Side-chain swaps in a minibinder against SH3 domain-binding glutamic acid-rich-like protein 2

The site on SH3 domain-binding glutamic acid-rich-like protein 2 posed a problem of mixed chemistry. Its loops and helices placed hydrophobic side chains beside polar backbone groups and charged residues, and a binder had to cover the first without stranding the others away from water.

Target sequence: MVIRVFIASSSGFVAIKKKQQDVVRFLEANKIEFEEVDITMSEEQRQWMYKNVPPEKKPTQGNPLPPQIFNGDRYCGDYDSFFESKESNTVFSFLGLKPRLASKAEP

Starting minibinder, 76 residues: RRLRRRLRRLYKEVETLAFNLFLADDEEAREIAERYAERLDEIEEAIENGLESDDDLMDKLDRIRDELKKVRRRFQ

Co-folded model of the target and the binder:
């Protein structure tokens, strides 16, 4: 129901921070409701993210990197998947949303 | 080329190792991981700008990966 973006707010990893910002700014610009879930502030939420990323999407060593994007409990993808969906104009489908916002230029 | 794709994959592997070290419940591990984060940021910029050869960047990433595997053993 609600888009969730799992992020790490307190890391010194600039590439990860930029990717997180790119996702958040896109959602804001398109007025898509979402929640940020900070894995540095909740062990429970970090473990939930690790458990709920599909096994075939997990790295061979370690745990998956933020950002990770869910719609409710449904996994949408990581940054690479999100970027590809923007490039192919399928981002609303990627998020599991109706394309209503795409058909409406300005209110 | 195919080398550029392998470079990006290796970058992500090394980034994953460093970020997981950052999340360790240990302040020294965090400080070490942040220093590697700075080196990785420089490498990411070099990948984007094309200022270094892909082979040189691969060598840098391989070295960081080996260092991180040794560092991980200290904090397990």
């Amino acid at each position: 129901m609600v888009i969730r973006v799992f992020i790490a707010s307190s890391s010194g990893f600039v590439a990860i921070k930029k990717k997180q910002q790119d996702v958040v700014r896109f959602l804001e610009a398109n007025k898509i409701e979402f929640e940020e879930v900070d894995i540095t502030m909740s062990e429970e939420q970090r473990q939930w993210m690790y458990k709920n990323v599909p096994p075939e999407k997990k790295p061979t060593q370690g745990n998956p990197l933020p950002p990770q994007i869910f719609n409710g409990d449904r996994y949408c993808g990581d940054y690479d998947s999100f970027f590809e969906s923007k490039e192919s104009n399928t981002v609303f489908s990627f998020l599991g949303l109706k394309p209503r916002l795409a058909s409406k230029a300005e209110p | 080329r195919r080398l550029r794709r392998r470079l990006r994959r290796l970058y992500k592997e090394v980034e994953t190792l460093a970020f997981n070290l950052f999340l360790a419940d240990d302040e020294e591990a965090r400080e070490i991981a942040e220093r590697y984060a700075e080196r990785l940021d420089e490498i990411e910029e070099a990948i984007e700008n094309g200022l270094e050869s892909d082979d040189d960047l691969m060598d840098k990433l391989d070295r960081i990966r080996d260092e991180l595997k040794k560092v991980r053993r200290r904090f397990q």

All structures here were modelled, and every effect on binding was a computed estimate, untested by experiment.

Binder helix 1 supplied most of the starting interface. Its F19 lay against target A8, S11, F13, I16, I39, L65 and P66, with binder E15, T16, A18, N20 and F22 making contacts around it, and binder K12 paired with target D78 and D80. From helix 2, A37 met target F13 and D41 met target V14. Each variant was built on and compared with the reference, the best design up to that point.

1. With F19T, A37L and K69R in place, predicted binding fell sharply. No reliable bound arrangement emerged, so only the old contacts offered clues. Threonine removed the ring that had spanned the target's hydrophobic patch, leucine added bulk against target F13, and K69 in helix 3 had only grazed target Q61. The first two swaps were plausible causes, but their effects could not be separated. The start remained the reference.

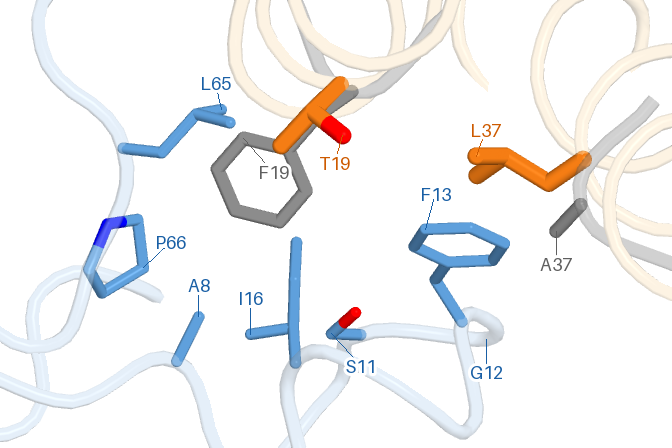
Binder swaps F19T and A37L near target F13, I16, L65 and P66, with old side chains gray, new ones orange and target residues blue. Only one of the repeated predictions is pictured each time, with dashes for its possible hydrogen bonds; a bond that most other predictions lack is treated as absent in the text.

2. After E15D, L17A and A37L, modelled binding deteriorated severely, and the binder could not be placed with confidence. In helix 1, E15 had rested on target I16 and L65, while L17 had brushed target Q61. Aspartate offered less hydrocarbon ahead of its charge, and leucine at 37 may have crowded target F13. None of the swaps was kept.

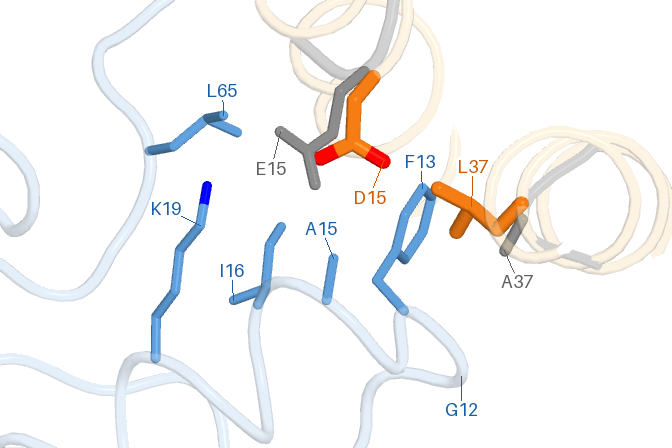
E15D and A37L, overlaid on the reference pose, near target F13, I16 and L65.

3. With L40Y in place, the binder was predicted to underperform the reference by a wide margin. L40 in helix 2 had made only marginal contact with target F13, and the variant gave no dependable complex. Losing so slight a contact explained little; perhaps the larger, hydroxyl-bearing ring disturbed packing between the binder's helices. Leucine stayed.

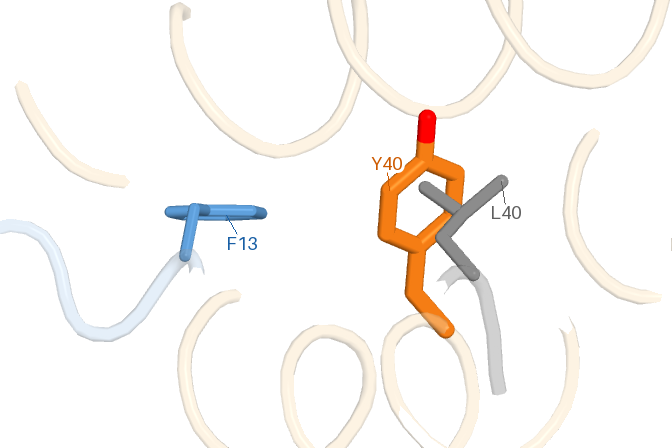
L40Y beside target F13.

4. In computed binding, K12E, F19S and F22I together were a long step backward, leaving the bound position uncertain. Glutamate put a negative charge where lysine had formed salt bridges with target D78 and D80. Serine removed the central ring, and isoleucine replaced another that had covered target S10, S11 and F13. Repulsion and lost packing could both have contributed, and the set was dropped.

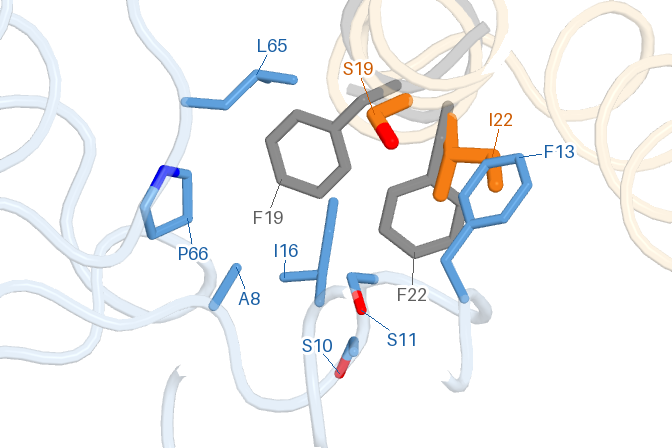
F19S and F22I near target S10, S11, F13, I16 and L65.

5. The binder was altered by R30K, and its predicted grip stayed about as it was. Neither arginine nor lysine at this helix 2 position made lasting contact with the target. Exchanging one positive side chain for another outside the interface presumably changed little, and the reference kept R30.

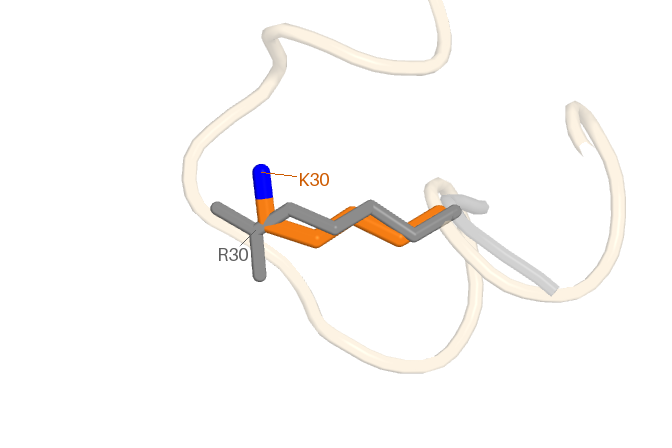
R30K, with no target residue close enough to draw.

6. With E15D, A33N and R72Q in place, computed binding dropped steeply, and no trustworthy complex formed. Aspartate shortened the side chain that had reached target I16 and L65. A33 in helix 2 had just touched target F13, as R72 in helix 3 had target Q61. Polar groups near the hydrophobic patch may have been costly, though no swap was isolated. All were discarded.

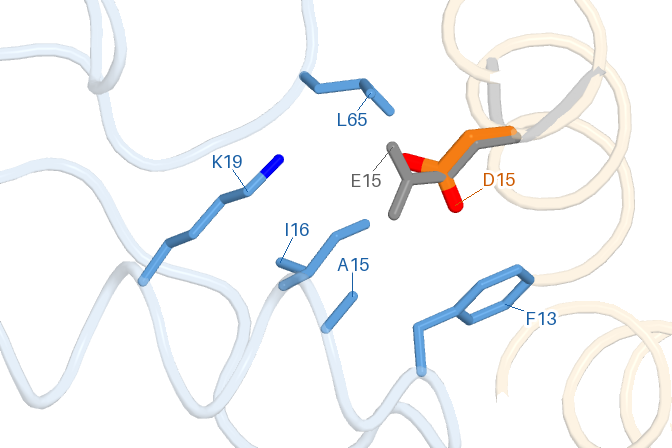
E15D, overlaid on the reference pose, near target F13, I16 and L65.

7. Predicted binding deteriorated after D41L. Leucine lay against target V14, as aspartate had, and binder E44 gained a salt bridge with target K18, so the contacts did not readily explain the decline. One possibility was that this spot, beside the start of a target helix, suited a polar side chain better. D41 was retained.

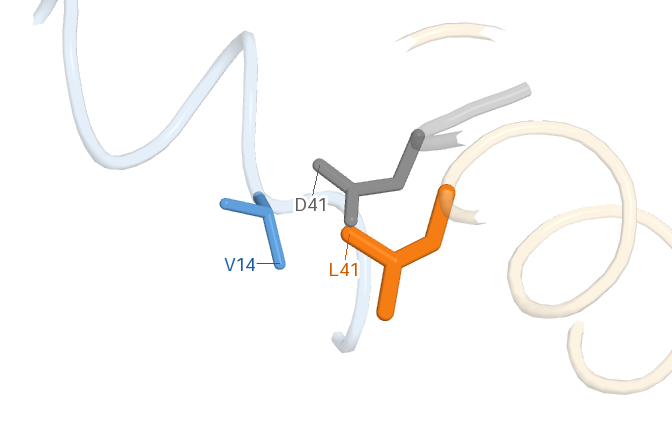
D41L beside target V14.

8. With E15G in place, the modelled binder appeared to underperform the reference. Glutamate's packing against target I16 and L65 gave way to faint contact with F13 and L65. Binder T16 shifted from target L65 to N63, hydrogen bonding to its backbone, and target F13 lost binder F22 while gaining L40. These adjustments apparently failed to replace the missing side chain, and glycine may also have destabilized helix 1. The reference stood.

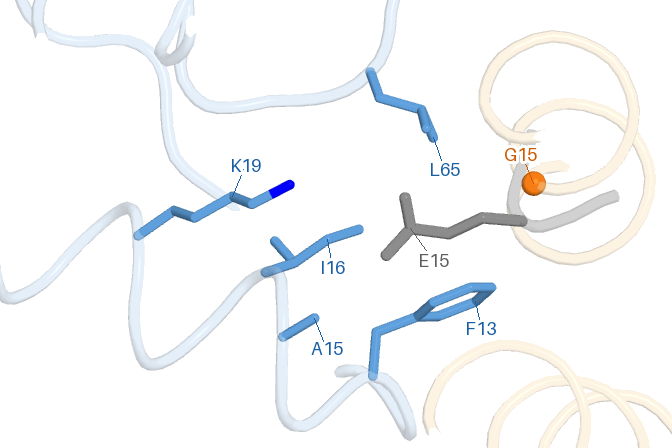
E15G near target F13, I16 and L65.

9. In terms of predicted binding, A18L was a large step backward. The methyl group of A18 in helix 1 had sat directly against target F13, and with leucine the binder found no convincing placement. The likely reading was steric: extra hydrophobic bulk took up room that the target's ring needed. Alanine stayed.

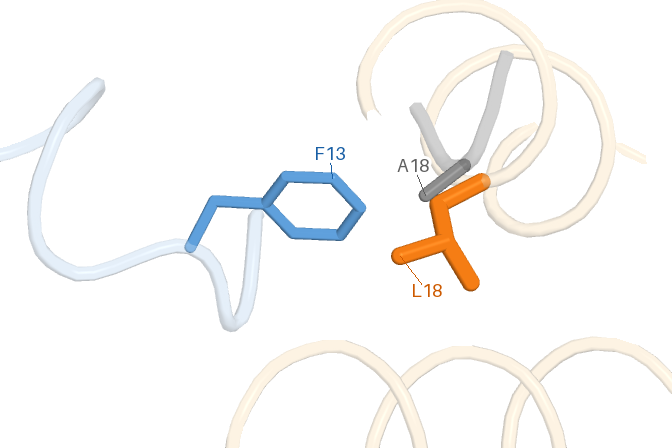
A18L beside target F13.

10. The binder was altered by L17F, Y36K and M58F, and its computed grip loosened greatly. L17 had only skimmed target Q61, while Y36 in helix 2 and M58 in helix 3 had no persistent target partner. With the new complex unresolved, the contacts gave no explanation, although the binder's own packing may have suffered. The swaps were set aside.

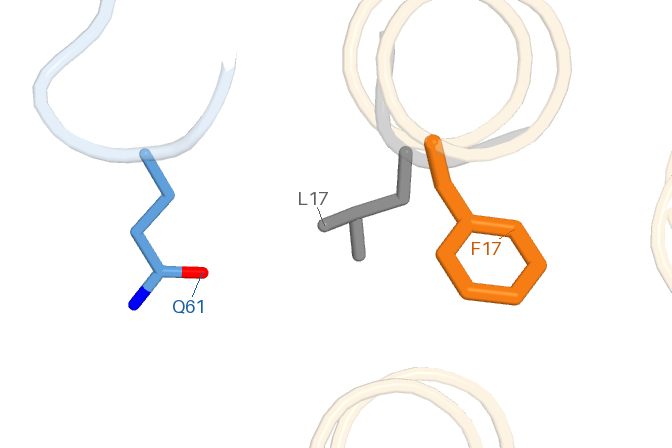
L17F beside target Q61.

11. With R1S in place, predicted binding rose. Neither arginine nor serine at the binder's N-terminus held a steady contact with the target, so the gain had no direct explanation at the interface. Serine can cap a helix, and it removed a charge from an arginine-rich stretch, but either cause was conjecture. This variant became the reference, and R1S was carried forward.

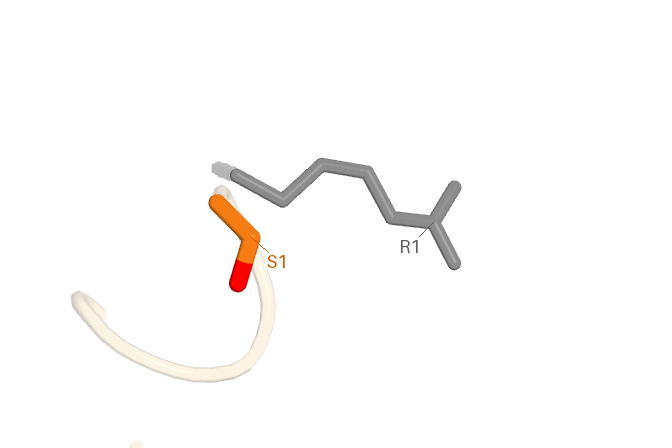
R1S, with no target residue close enough to draw.

12. After F19D, F22H and D41L, expected binding deteriorated drastically, with no reliable placement on the target. Aspartate brought charge to the position facing target F13, I16, I39 and L65, and histidine made the ring against target S11 and F13 more polar. In the new reference, D41 hydrogen bonded to the backbone of target V14, which a leucine side chain could not do. Each swap was a possible liability, and none was kept.

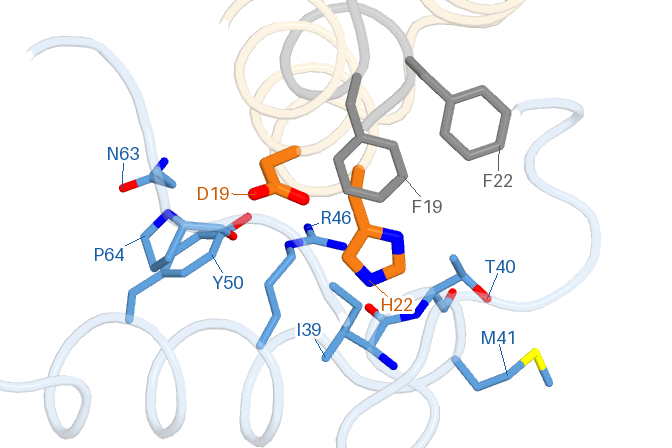
F19D and F22H, overlaid on the reference pose, with target I39, T40, R46, Y50 and N63.

13. With A33L, E34Q and A37E in place, the binder was predicted to fall far short of the reference. Along helix 2, A37 had pressed against target F13, with A33 at that residue's edge and E34 just reaching target S11. The new contacts could not be established, but added bulk and charge around the target's ring offered a reasonable explanation. The reference was unchanged.

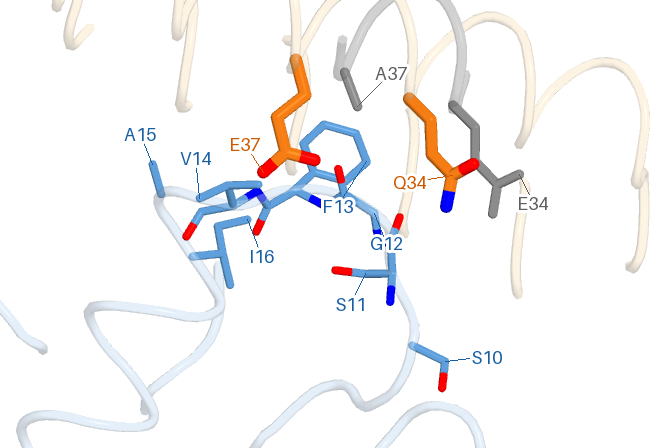
A37E and E34Q, overlaid on the reference pose, near target S11, G12, F13 and V14.

14. In modelled binding, L17M was neither a clear gain nor a loss. Leucine's glancing contact with target Q61 disappeared, and methionine found no steady replacement. That contact therefore seemed dispensable, at least when a hydrophobic side chain of similar size filled the position. L17 was retained.

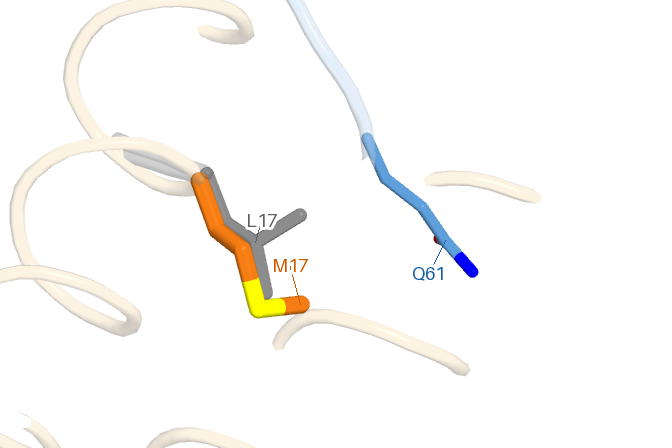
L17M beside target Q61.

15. The binder was altered by A33W, which loosened its predicted grip dramatically. Alanine had scarcely touched target F13, yet with tryptophan no credible complex emerged. A light contact evidently did not imply spare room: the large indole may have obstructed the target loop or the binder's own helix packing. Alanine stayed.

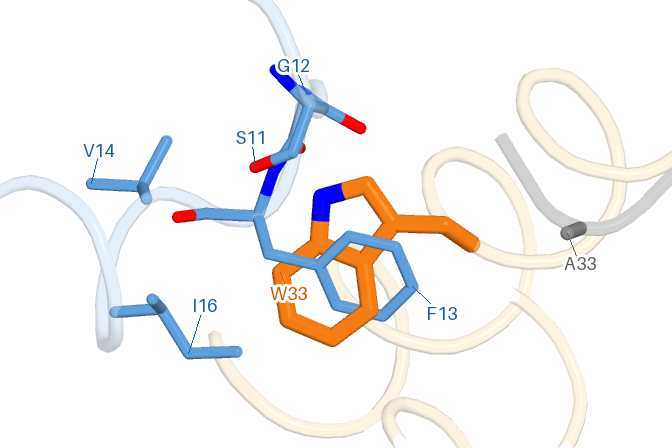
A33W, overlaid on the reference pose, near target S11, G12 and F13.

16. With A18K in place, computed binding fell heavily, and the bound arrangement became uncertain. A long, charged side chain replaced the methyl group against target F13. Since hydrophobic leucine had also fared badly here, size was the simplest shared explanation, with charge a possible further penalty. The swap was dropped.

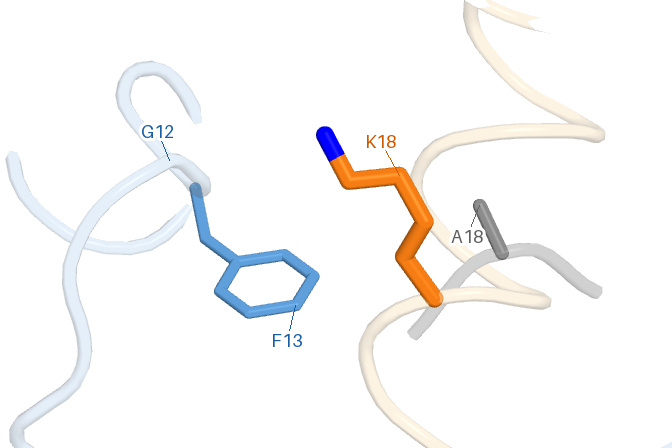
A18K near target G12 and F13.

17. Predicted binding remained comparable after Y11W. In helix 1, tryptophan settled against target A15, which tyrosine had only brushed, but binder K12 now lay close to the like charge of target K19. The added packing and the repulsion may have offset each other, or both may have been minor. The reference kept Y11.

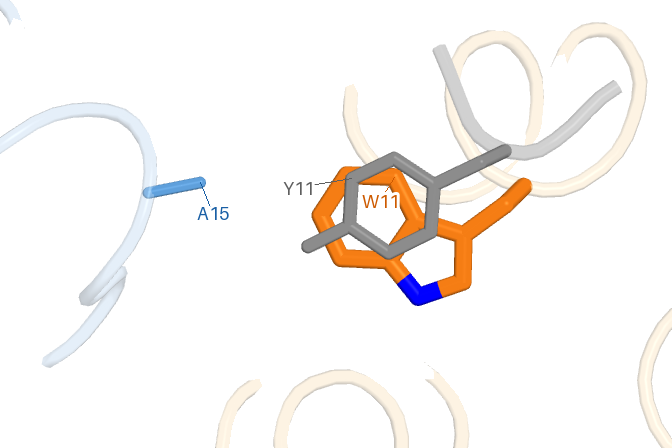
Y11W beside target A15.

18. With E15L, D25G and D41N in place, the binder was predicted to outbind the reference by a wide margin. L15 kept the contacts with target I16 and L65 and added F13, plausibly suiting that nonpolar patch better than a carboxylate had. N41 preserved the packing and backbone hydrogen bond at target V14 and added a bond to the backbone of G12, consistent with an amide's ability to donate as well as accept. Binder E44 gained contact with target A15, while loop position 25 had no steady target contact before or after. All three swaps were kept, and none could be credited alone.

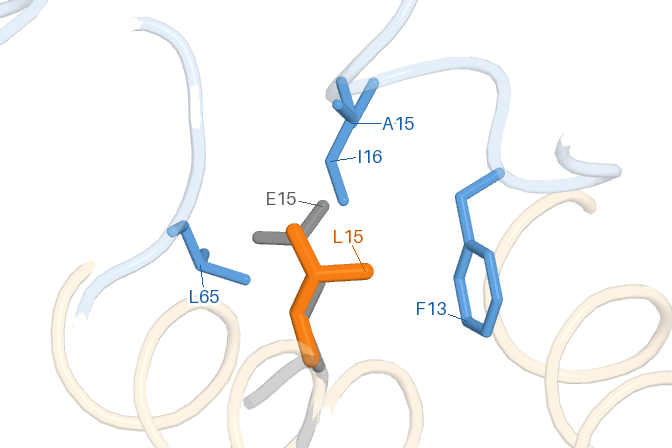
E15L near target F13, A15, I16 and L65.

The best design overall carried R1S, E15L, D25G and D41N. It was predicted to bind far better than the start, with a confidently modelled interface.

Final sequence: SRLRRRLRRLYKEVLTLAFNLFLAGDEEAREIAERYAERLNEIEEAIENGLESDDDLMDKLDRIRDELKKVRRRFQ

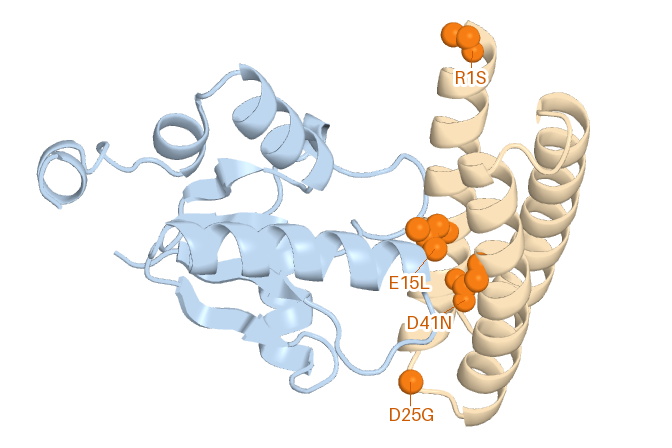
The final complex, with the target pale blue, the binder pale orange and side chains that differ from the start as orange spheres.

The predictions favored a hydrophobic binder face fitted around target F13, I16 and L65, with aromatic rings at binder positions 19 and 22 and leucine at 15, although these choices were tested only alongside other swaps. Close to target F13 they favored small side chains: alanine at binder positions 18 and 33, each supported by single swaps, and probably at 37. Around this core, the best model paired binder K12 with target D78 and D80, rested T16 on target P59 and L65, and used the amides of N20 and N41 to hydrogen bond to the target backbone. Serine was preferred to arginine at the binder's N-terminus, for reasons the contacts left open.

The clearest things to avoid in the binder, by these predictions, were bulk at 18 or 33, tyrosine at 40, glycine at 15 and leucine at 41. Combined swaps also cautioned against replacing the rings at 19 and 22, enlarging 37, placing aspartate at 15 or reversing the charge at 12.